Sequence changes in a minibinder against a Helicobacter DUF177 protein

A cysteine at the end of a helix marks the site on our target, a DUF177 domain-containing protein from Helicobacter. The rest of the site mixes nonpolar side chains with many acidic ones, spread over helix, strand and loop. The binder has 67 residues and three helices. All structures here are computed, and the effect of each substitution is inferred from how a prediction rates the interface, with nothing measured.

Target sequence: MASKIPFLRAFQVCKNGEKIPFCLQQDSVKFEGFLSYDRSYRDFIKLDARLQGEIELICDLSGEEYLEVLDNEVSFYLSNGKVSLDNEHFEEVVECENGSVDLEEILRGELEMIRCDYHIKTN

Starting binder: NIMVNFFQKLLDFAETGPVRRRNSVRQKFEKHLSMYNAVKGQMSEEDIAKADDLISKMEAILDEWFN

Backbone model:
Amino acid sequence: MASKIPFLRAFQVCKNGEKIPFCLQQDSVKFEGFLSYDRSYRDFIKLDARLQGEIELICDLSGEEYLEVLDNEVSFYLSNGKVSLDNEHFEEVVECENGSVDLEEILRGELEMIRCDYHIKTN
Amino acid sequence: NIMVNFFQKLLDFAETGPVRRRNSVRQKFEKHLSMYNAVKGQMSEEDIAKADDLISKMEAILDEWFN
């Protein structure tokens, strides 16, 4: 499965009622799911996936590096470039800048968003 | 300091992150700004100055993204 799909091609497939499956592994994390179309958001592709594996984190109390188990479900929308969002919009939109759904870049972004939070080693 | 560290991580992601996520970045920022304002009185002057600088930079980025 290619990790980079032209946005308009993926959009057309999804709008026709099909789902585009994907499964990527990067580092120690599997990113597996599908792209689809949600009528509620006319110009977006919907992404539904699961992140499974381990992520290296730094404990905010001790500074110690540790591995944390990931088993998260994620869901958000993909846009073809920049979109206008009002202040009341709570759905996550990931903006695809090069006319492509770049699943590897999307996965990297998800991992960095997880790192951008408080993490305390509790094992 | 935990708050300084968080705002630094978020700023780094916003400036160099692989894919722009305007709503998620804004939501994380606003949540932690609220936390910062609640604990600011217990932080050192040095850490407050560091946090305020990072917050100002984040506010400039978000203004650019949403305007």

At the outset, the binder's first two helices meet the target around C116, D117 and Y118, while the loop between them lies along target V94 and E95. Each trial is compared with the working design, the best sequence up to that point.

1. What does N67->R do at the binder's very last residue? It is predicted to leave the stability of the complex about the same. Neither side chain makes a lasting contact with the target, so the added charge apparently finds no partner. N67 stays.

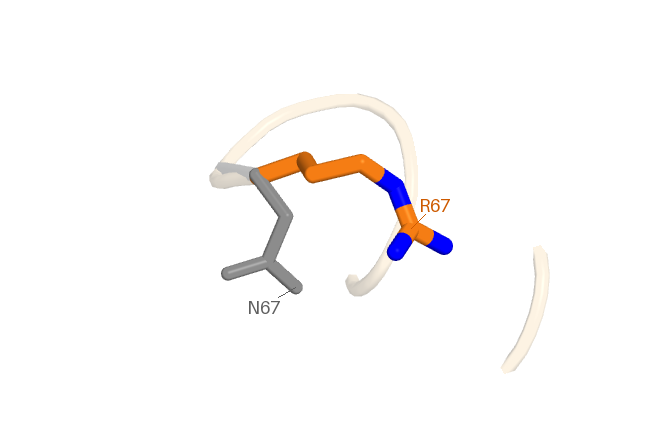
Binder N67->R, with the old side chain in gray and the new in orange; target residues, blue in close-ups, are too distant to be drawn here. Each close-up shows one of several predicted models, with close polar atoms joined by dashes; the description keeps to bonds found in a majority of the models.

2. What about F6->L, in the binder's first helix? This substitution is predicted to stabilize the complex greatly. Phenylalanine lies against target C116 and D117, whereas leucine rests on Y118. Binder L10 now reaches target C116, and binder H32 hydrogen-bonds to that cysteine's backbone, although binder R21 loses its packing against target E110. The smaller side chain may let both helices settle around the cysteine. L6 enters the working design.

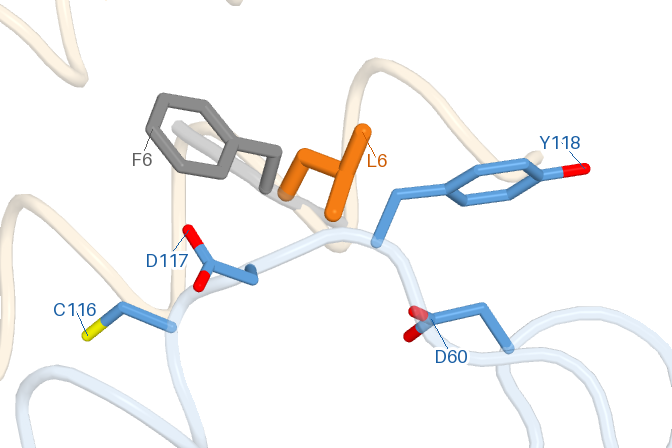
Binder F6->L beside target D60, C116, D117 and Y118.

3. How does L6->T fare at the same position? It is predicted to destabilize the complex. Threonine gives up the contact with target Y118 and only grazes C116. Short, polar and branched close to the backbone, it probably cannot fill the space as leucine does. We keep L6.

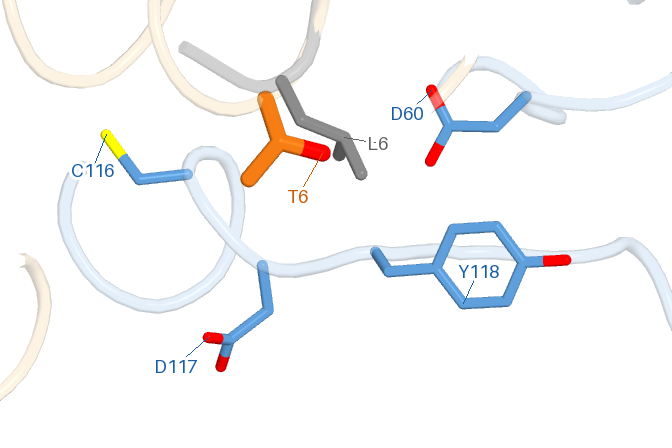
Binder L6->T with target D60, C116, D117 and Y118.

4. One helical turn along, what comes of L10->F? The prediction is a destabilized complex. Both side chains touch target C116, but contacts shift elsewhere: binder R20 gains a salt bridge to target E97, while binder S24 and V25 lose their holds on target E92 and M113, respectively. The bulkier ring may change how the binder sits. L10 remains.

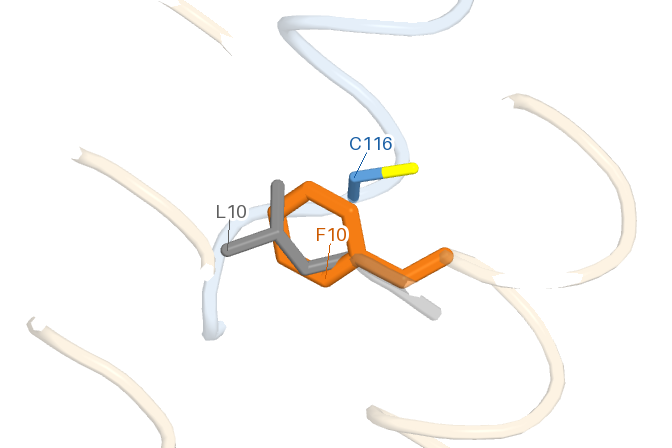
Binder L10->F next to target C116.

5. What if we reverse a charge with K9->D? This is predicted to destabilize the complex severely. From the first helix, the lysine forms a salt bridge with target D60, hydrogen-bonds to the backbone of R115 and D117, and lies against C116. Backbone oxygens at the end of a helix generally welcome a positive group. Aspartate cannot donate those bonds, scarcely reaches C116 and may repel D60. K9 is retained.

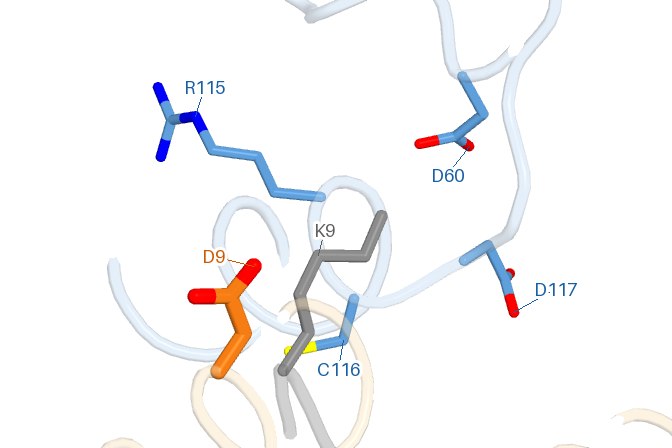
Binder K9->D among target D60, R115, C116 and D117.

6. Does Q27->R, in the second helix, make a difference? Predicted stability hardly moves. Glutamine's hydrogen bond to target E91 disappears, and arginine merely brushes F90. That bond seems dispensable, and the nearby acid does not guarantee arginine a salt bridge. The working design keeps Q27.

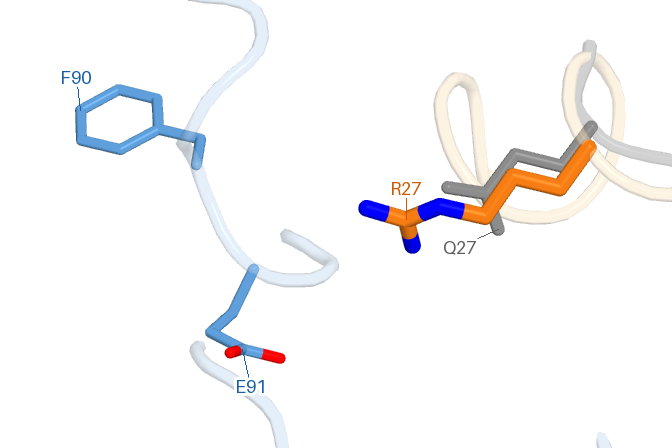
Binder Q27->R near target F90 and E91.

7. What happens when K9->M, R20->G and R21->N come together? The set is predicted to destabilize the complex. Methionine still touches target C116 but makes none of lysine's polar bonds. In the binder's loop, glycine preserves the backbone hydrogen bond to target E95. Asparagine, however, forfeits arginine's salt bridge to target E110, its bond to the I106 backbone and its packing against V94 and M113. The losses at binder positions 9 and 21 are plausible causes, though we cannot separate them. None is kept.

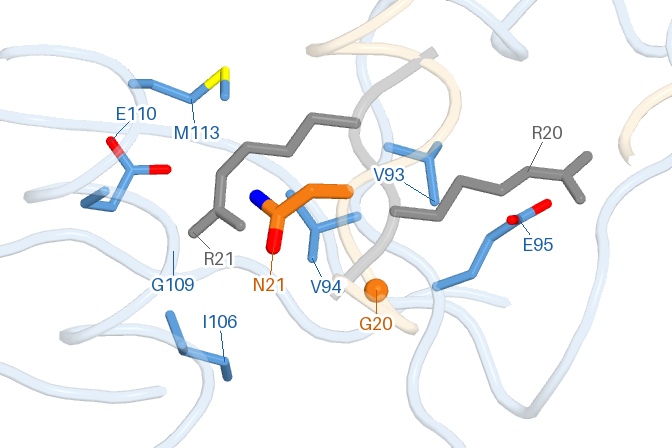
Binder R21->N and R20->G, with target residues including V94, E95, I106, E110 and M113.

8. And K9->G, on its own? It is predicted to destabilize the complex, so lysine stays. Without a side chain, the links to target D60 and the backbone of R115 and D117 vanish. The penalty is smaller than with aspartate, which suggests that losing those bonds is one cost and bringing in a negative charge is another.

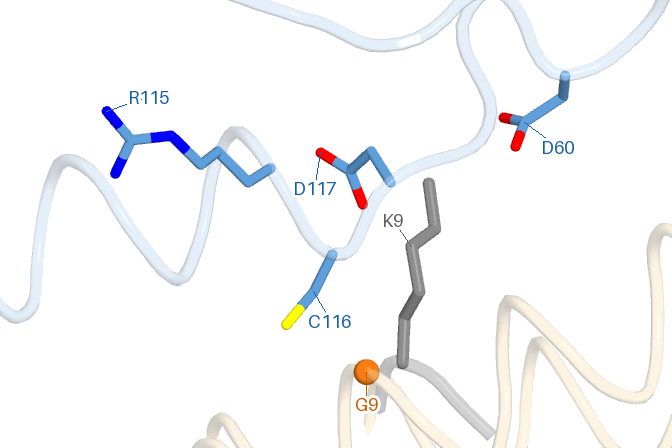
Binder K9->G with target D60, R115, C116 and D117.

9. Where do L6->V, L10->I and N23->H take us? Together they are predicted to destabilize the complex sharply. Valine still meets target Y118, but isoleucine only skims C116. Histidine, early in the second helix, trades a hydrogen bond to the target F90 backbone for contact with L85. Binder K9 also loses its bond to target R115. Valine and isoleucine both branch near the backbone and may disturb the first helix's fit, but no single substitution can be blamed. All are set aside.

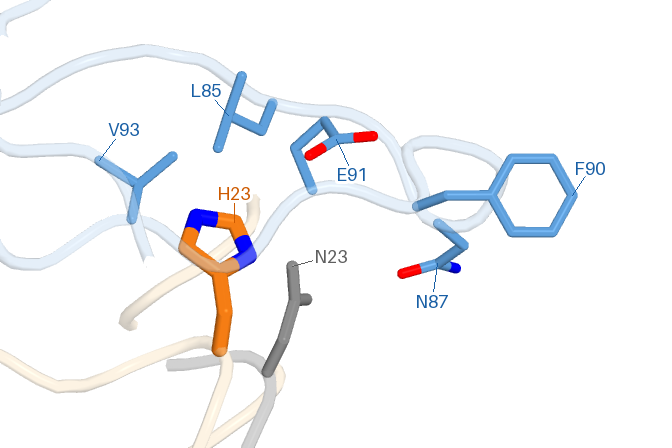
Binder N23->H beside target L85, N87, F90, E91 and V93.

10. What should we expect from L6->Y, R21->S and N23->V? A large destabilization is predicted. Tyrosine keeps contact with target Y118 and adds a hydrogen bond to D60, yet binder K9 loses its bond to the target D117 backbone. Serine reaches target E92 and V93 instead of E110 and its helix, and valine makes only glancing contact with H89 and F90. The new bonds apparently fail to repay the lost ones, and the working design stands.

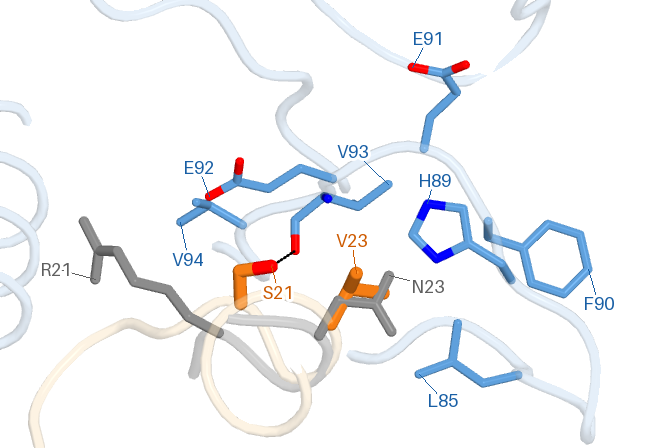
Binder R21->S and N23->V, with target residues including H89, F90, E92 and V93.

11. How does the complex respond to V19->G, R21->M and Q27->Y? These substitutions are predicted to destabilize it. Glycine gives up valine's contact with target V94, while tyrosine lies against F90 and E92. Methionine touches target G109 and M113 as arginine does, but cannot pair with E110 or bond to the I106 backbone. Arginine's charged tip may therefore matter, although a floppier loop could also contribute. We carry none forward.

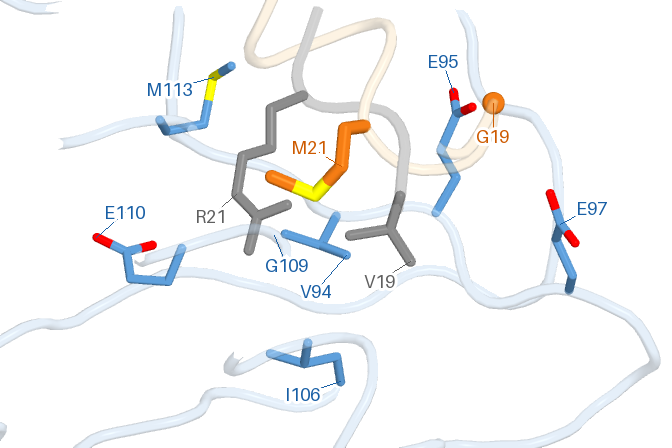
Binder R21->M and V19->G, with target residues including V94, G109, E110 and M113.

12. Near the start of the first helix, what does I2->Y bring? It is predicted neither to stabilize nor to destabilize the complex appreciably. Both side chains rest on target L61 and Y118, and tyrosine also reaches D60. This edge seems to have room for a ring without rewarding it. I2 stays.

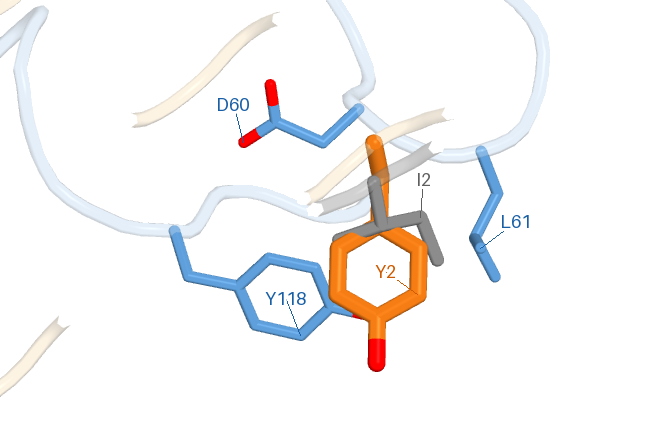
Binder I2->Y against target D60, L61 and Y118.

13. What follows from N23->I? This substitution is predicted to stabilize the complex. Asparagine's hydrogen bond to the target F90 backbone gives way to packing against E91 and E92, and isoleucine's own backbone bonds to E92. Binder V19 gains contact with target E105, while binder R20 loses its backbone bond to target E95. Glutamate has a nonpolar stem beneath its charge, which may suit isoleucine. I23 joins the working design.

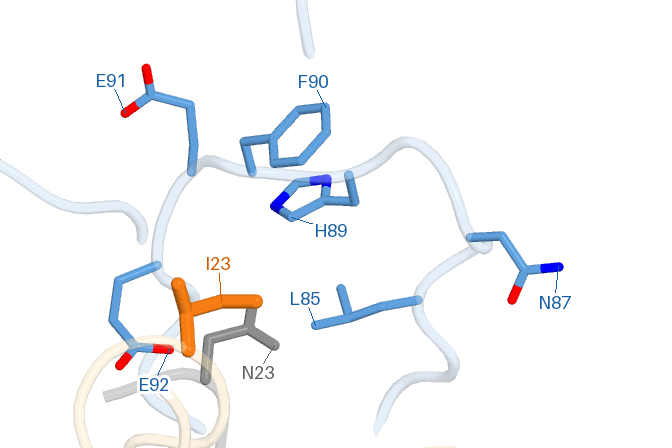
Binder N23->I, with target residues including F90, E91 and E92.

14. Next door, what is the effect of R22->T? The complex is predicted to be destabilized. Arginine forms a salt bridge with target E95, bonds to the V83 backbone and lies against L85. Threonine offers only a backbone hydrogen bond to target E92, presumably lacking the reach and charge for the others. R22 is kept.

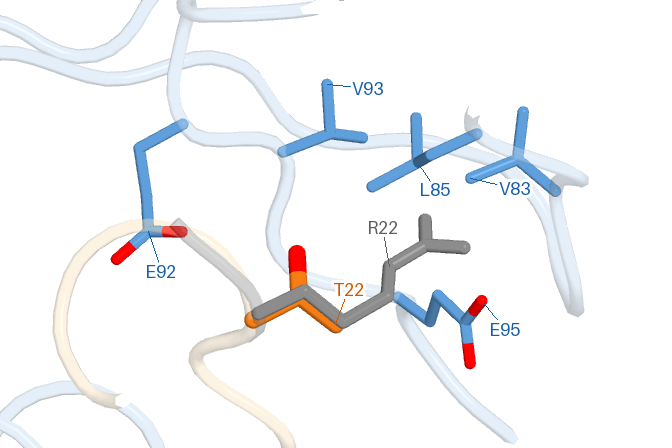
Binder R22->T among target V83, L85, E92, V93 and E95.

15. And if the substitution is R22->K? Little change in stability is predicted. Lysine loses the contact with target L85 but preserves the E95 salt bridge and the V83 backbone bond. Set beside threonine, this suggests that the position calls for a long, positive side chain of either kind. The working design retains arginine.

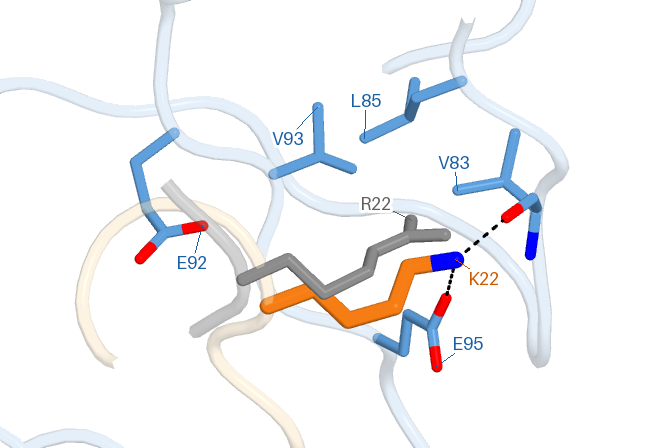
Binder R22->K among target V83, L85, E92, V93 and E95.

16. Back in the first helix, how does K9->F perform? It is predicted to destabilize the complex greatly. The ring lies against target R115 and C116 but supplies neither the D60 salt bridge nor the backbone hydrogen bonds, and binder L6 shifts from target Y118 to D117. Nonpolar bulk seems a poor match for this cluster of oxygens. K9 remains.

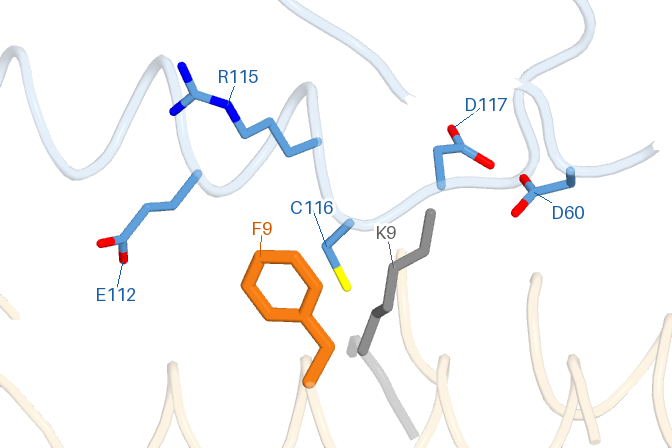
Binder K9->F with target D60, E112, R115, C116 and D117.

17. What does the same ring do in the second helix, as H32->F? Here predicted stability is essentially unchanged. Histidine's hydrogen bond to the target C116 backbone is replaced by packing against D117. Meanwhile binder K28 picks up a bond to that same backbone, which may compensate. We stay with H32.

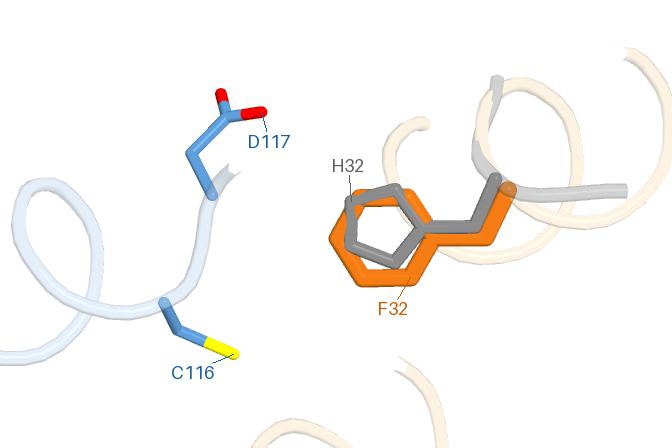
Binder H32->F beside target C116 and D117.

18. What do R21->N, R22->F and I23->Y do side by side? They are predicted to destabilize the complex. Some packing persists, with asparagine on target M113, phenylalanine on L85 and E95, and tyrosine on E92. Gone are the salt bridges to target E110 and E95 and the bonds to the I106 and V83 backbones. Removing both arginines from so acidic a surface is a likely cause, though the individual effects are unresolved. None is adopted.

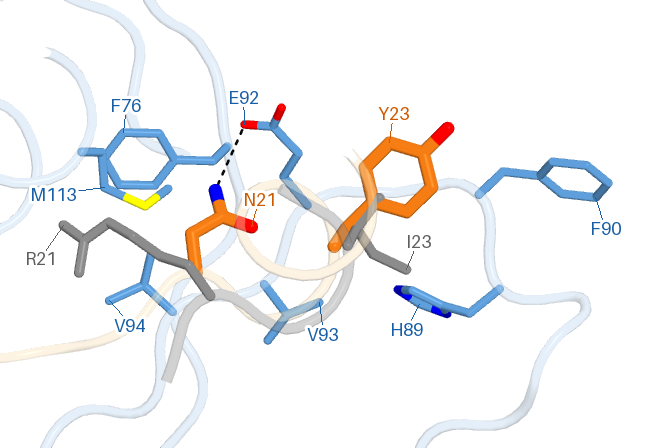
Binder R21->N and I23->Y, with target residues including F76, E92, V94 and M113.

19. What is the result of P18->K, R20->I and K28->L? The combination is predicted to stabilize the complex. In the loop, lysine rests on target E97, which proline hardly reaches, while isoleucine gives up arginine's salt bridge to E95 and only brushes V93 and V94. In the second helix, leucine exchanges a salt bridge with target D117 and contact with M113 for packing against C116 and D117. Binder F13, V19 and R21 gain contacts with target G109, I106 and F76, respectively, though R21 lets go of I106 and G109. Better packing may outweigh the lost bonds, but the credit belongs to the set, and all three enter the working design.

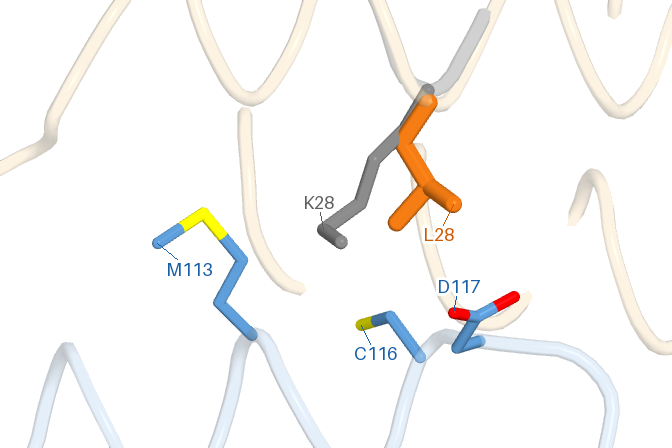
Binder K28->L with target M113, C116 and D117.

The best design of the series thus carries F6->L, P18->K, R20->I, N23->I and K28->L, which together are predicted to stabilize the complex greatly relative to the start.

Final binder: NIMVNLFQKLLDFAETGKVIRRISVRQLFEKHLSMYNAVKGQMSEEDIAKADDLISKMEAILDEWFN

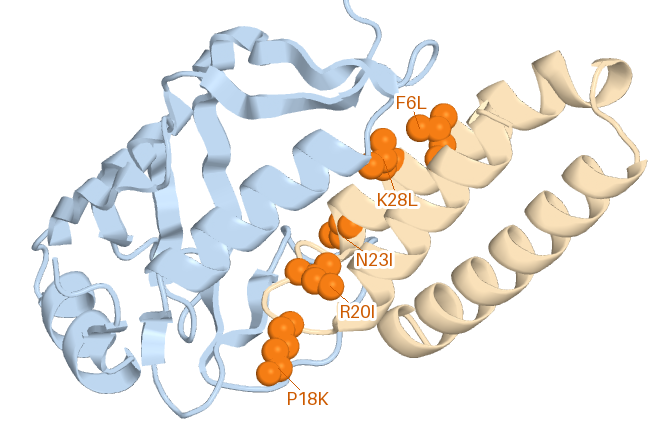
The whole final complex, with the target in pale blue, the binder in pale orange and the side chains that differ from the start as orange spheres.

So what does this target want from a binder? The predictions favor long, positive side chains at particular places: lysine at binder position 9 for target D60 and the nearby backbone, arginine at 21 for target E110, and arginine or lysine at 22 for target E95. The case for position 21 is less direct, since it only changes alongside others.

Around these charges, the predictions favor medium-sized nonpolar side chains: leucines at binder positions 6 and 10 against target Y118 and C116, and isoleucine at 23 against target E92. Binder L28 is favored in company with K18 and I20, while binder F13 covers the target helix but is never varied. The substitutions tried at binder positions 2, 27, 32 and 67 make little difference. What the predictions disfavor is phenylalanine at 6 or 10, threonine at 6, and loss of the positive charge at 9, 22 and probably 21, above all when an acid or an aromatic ring takes the place of K9.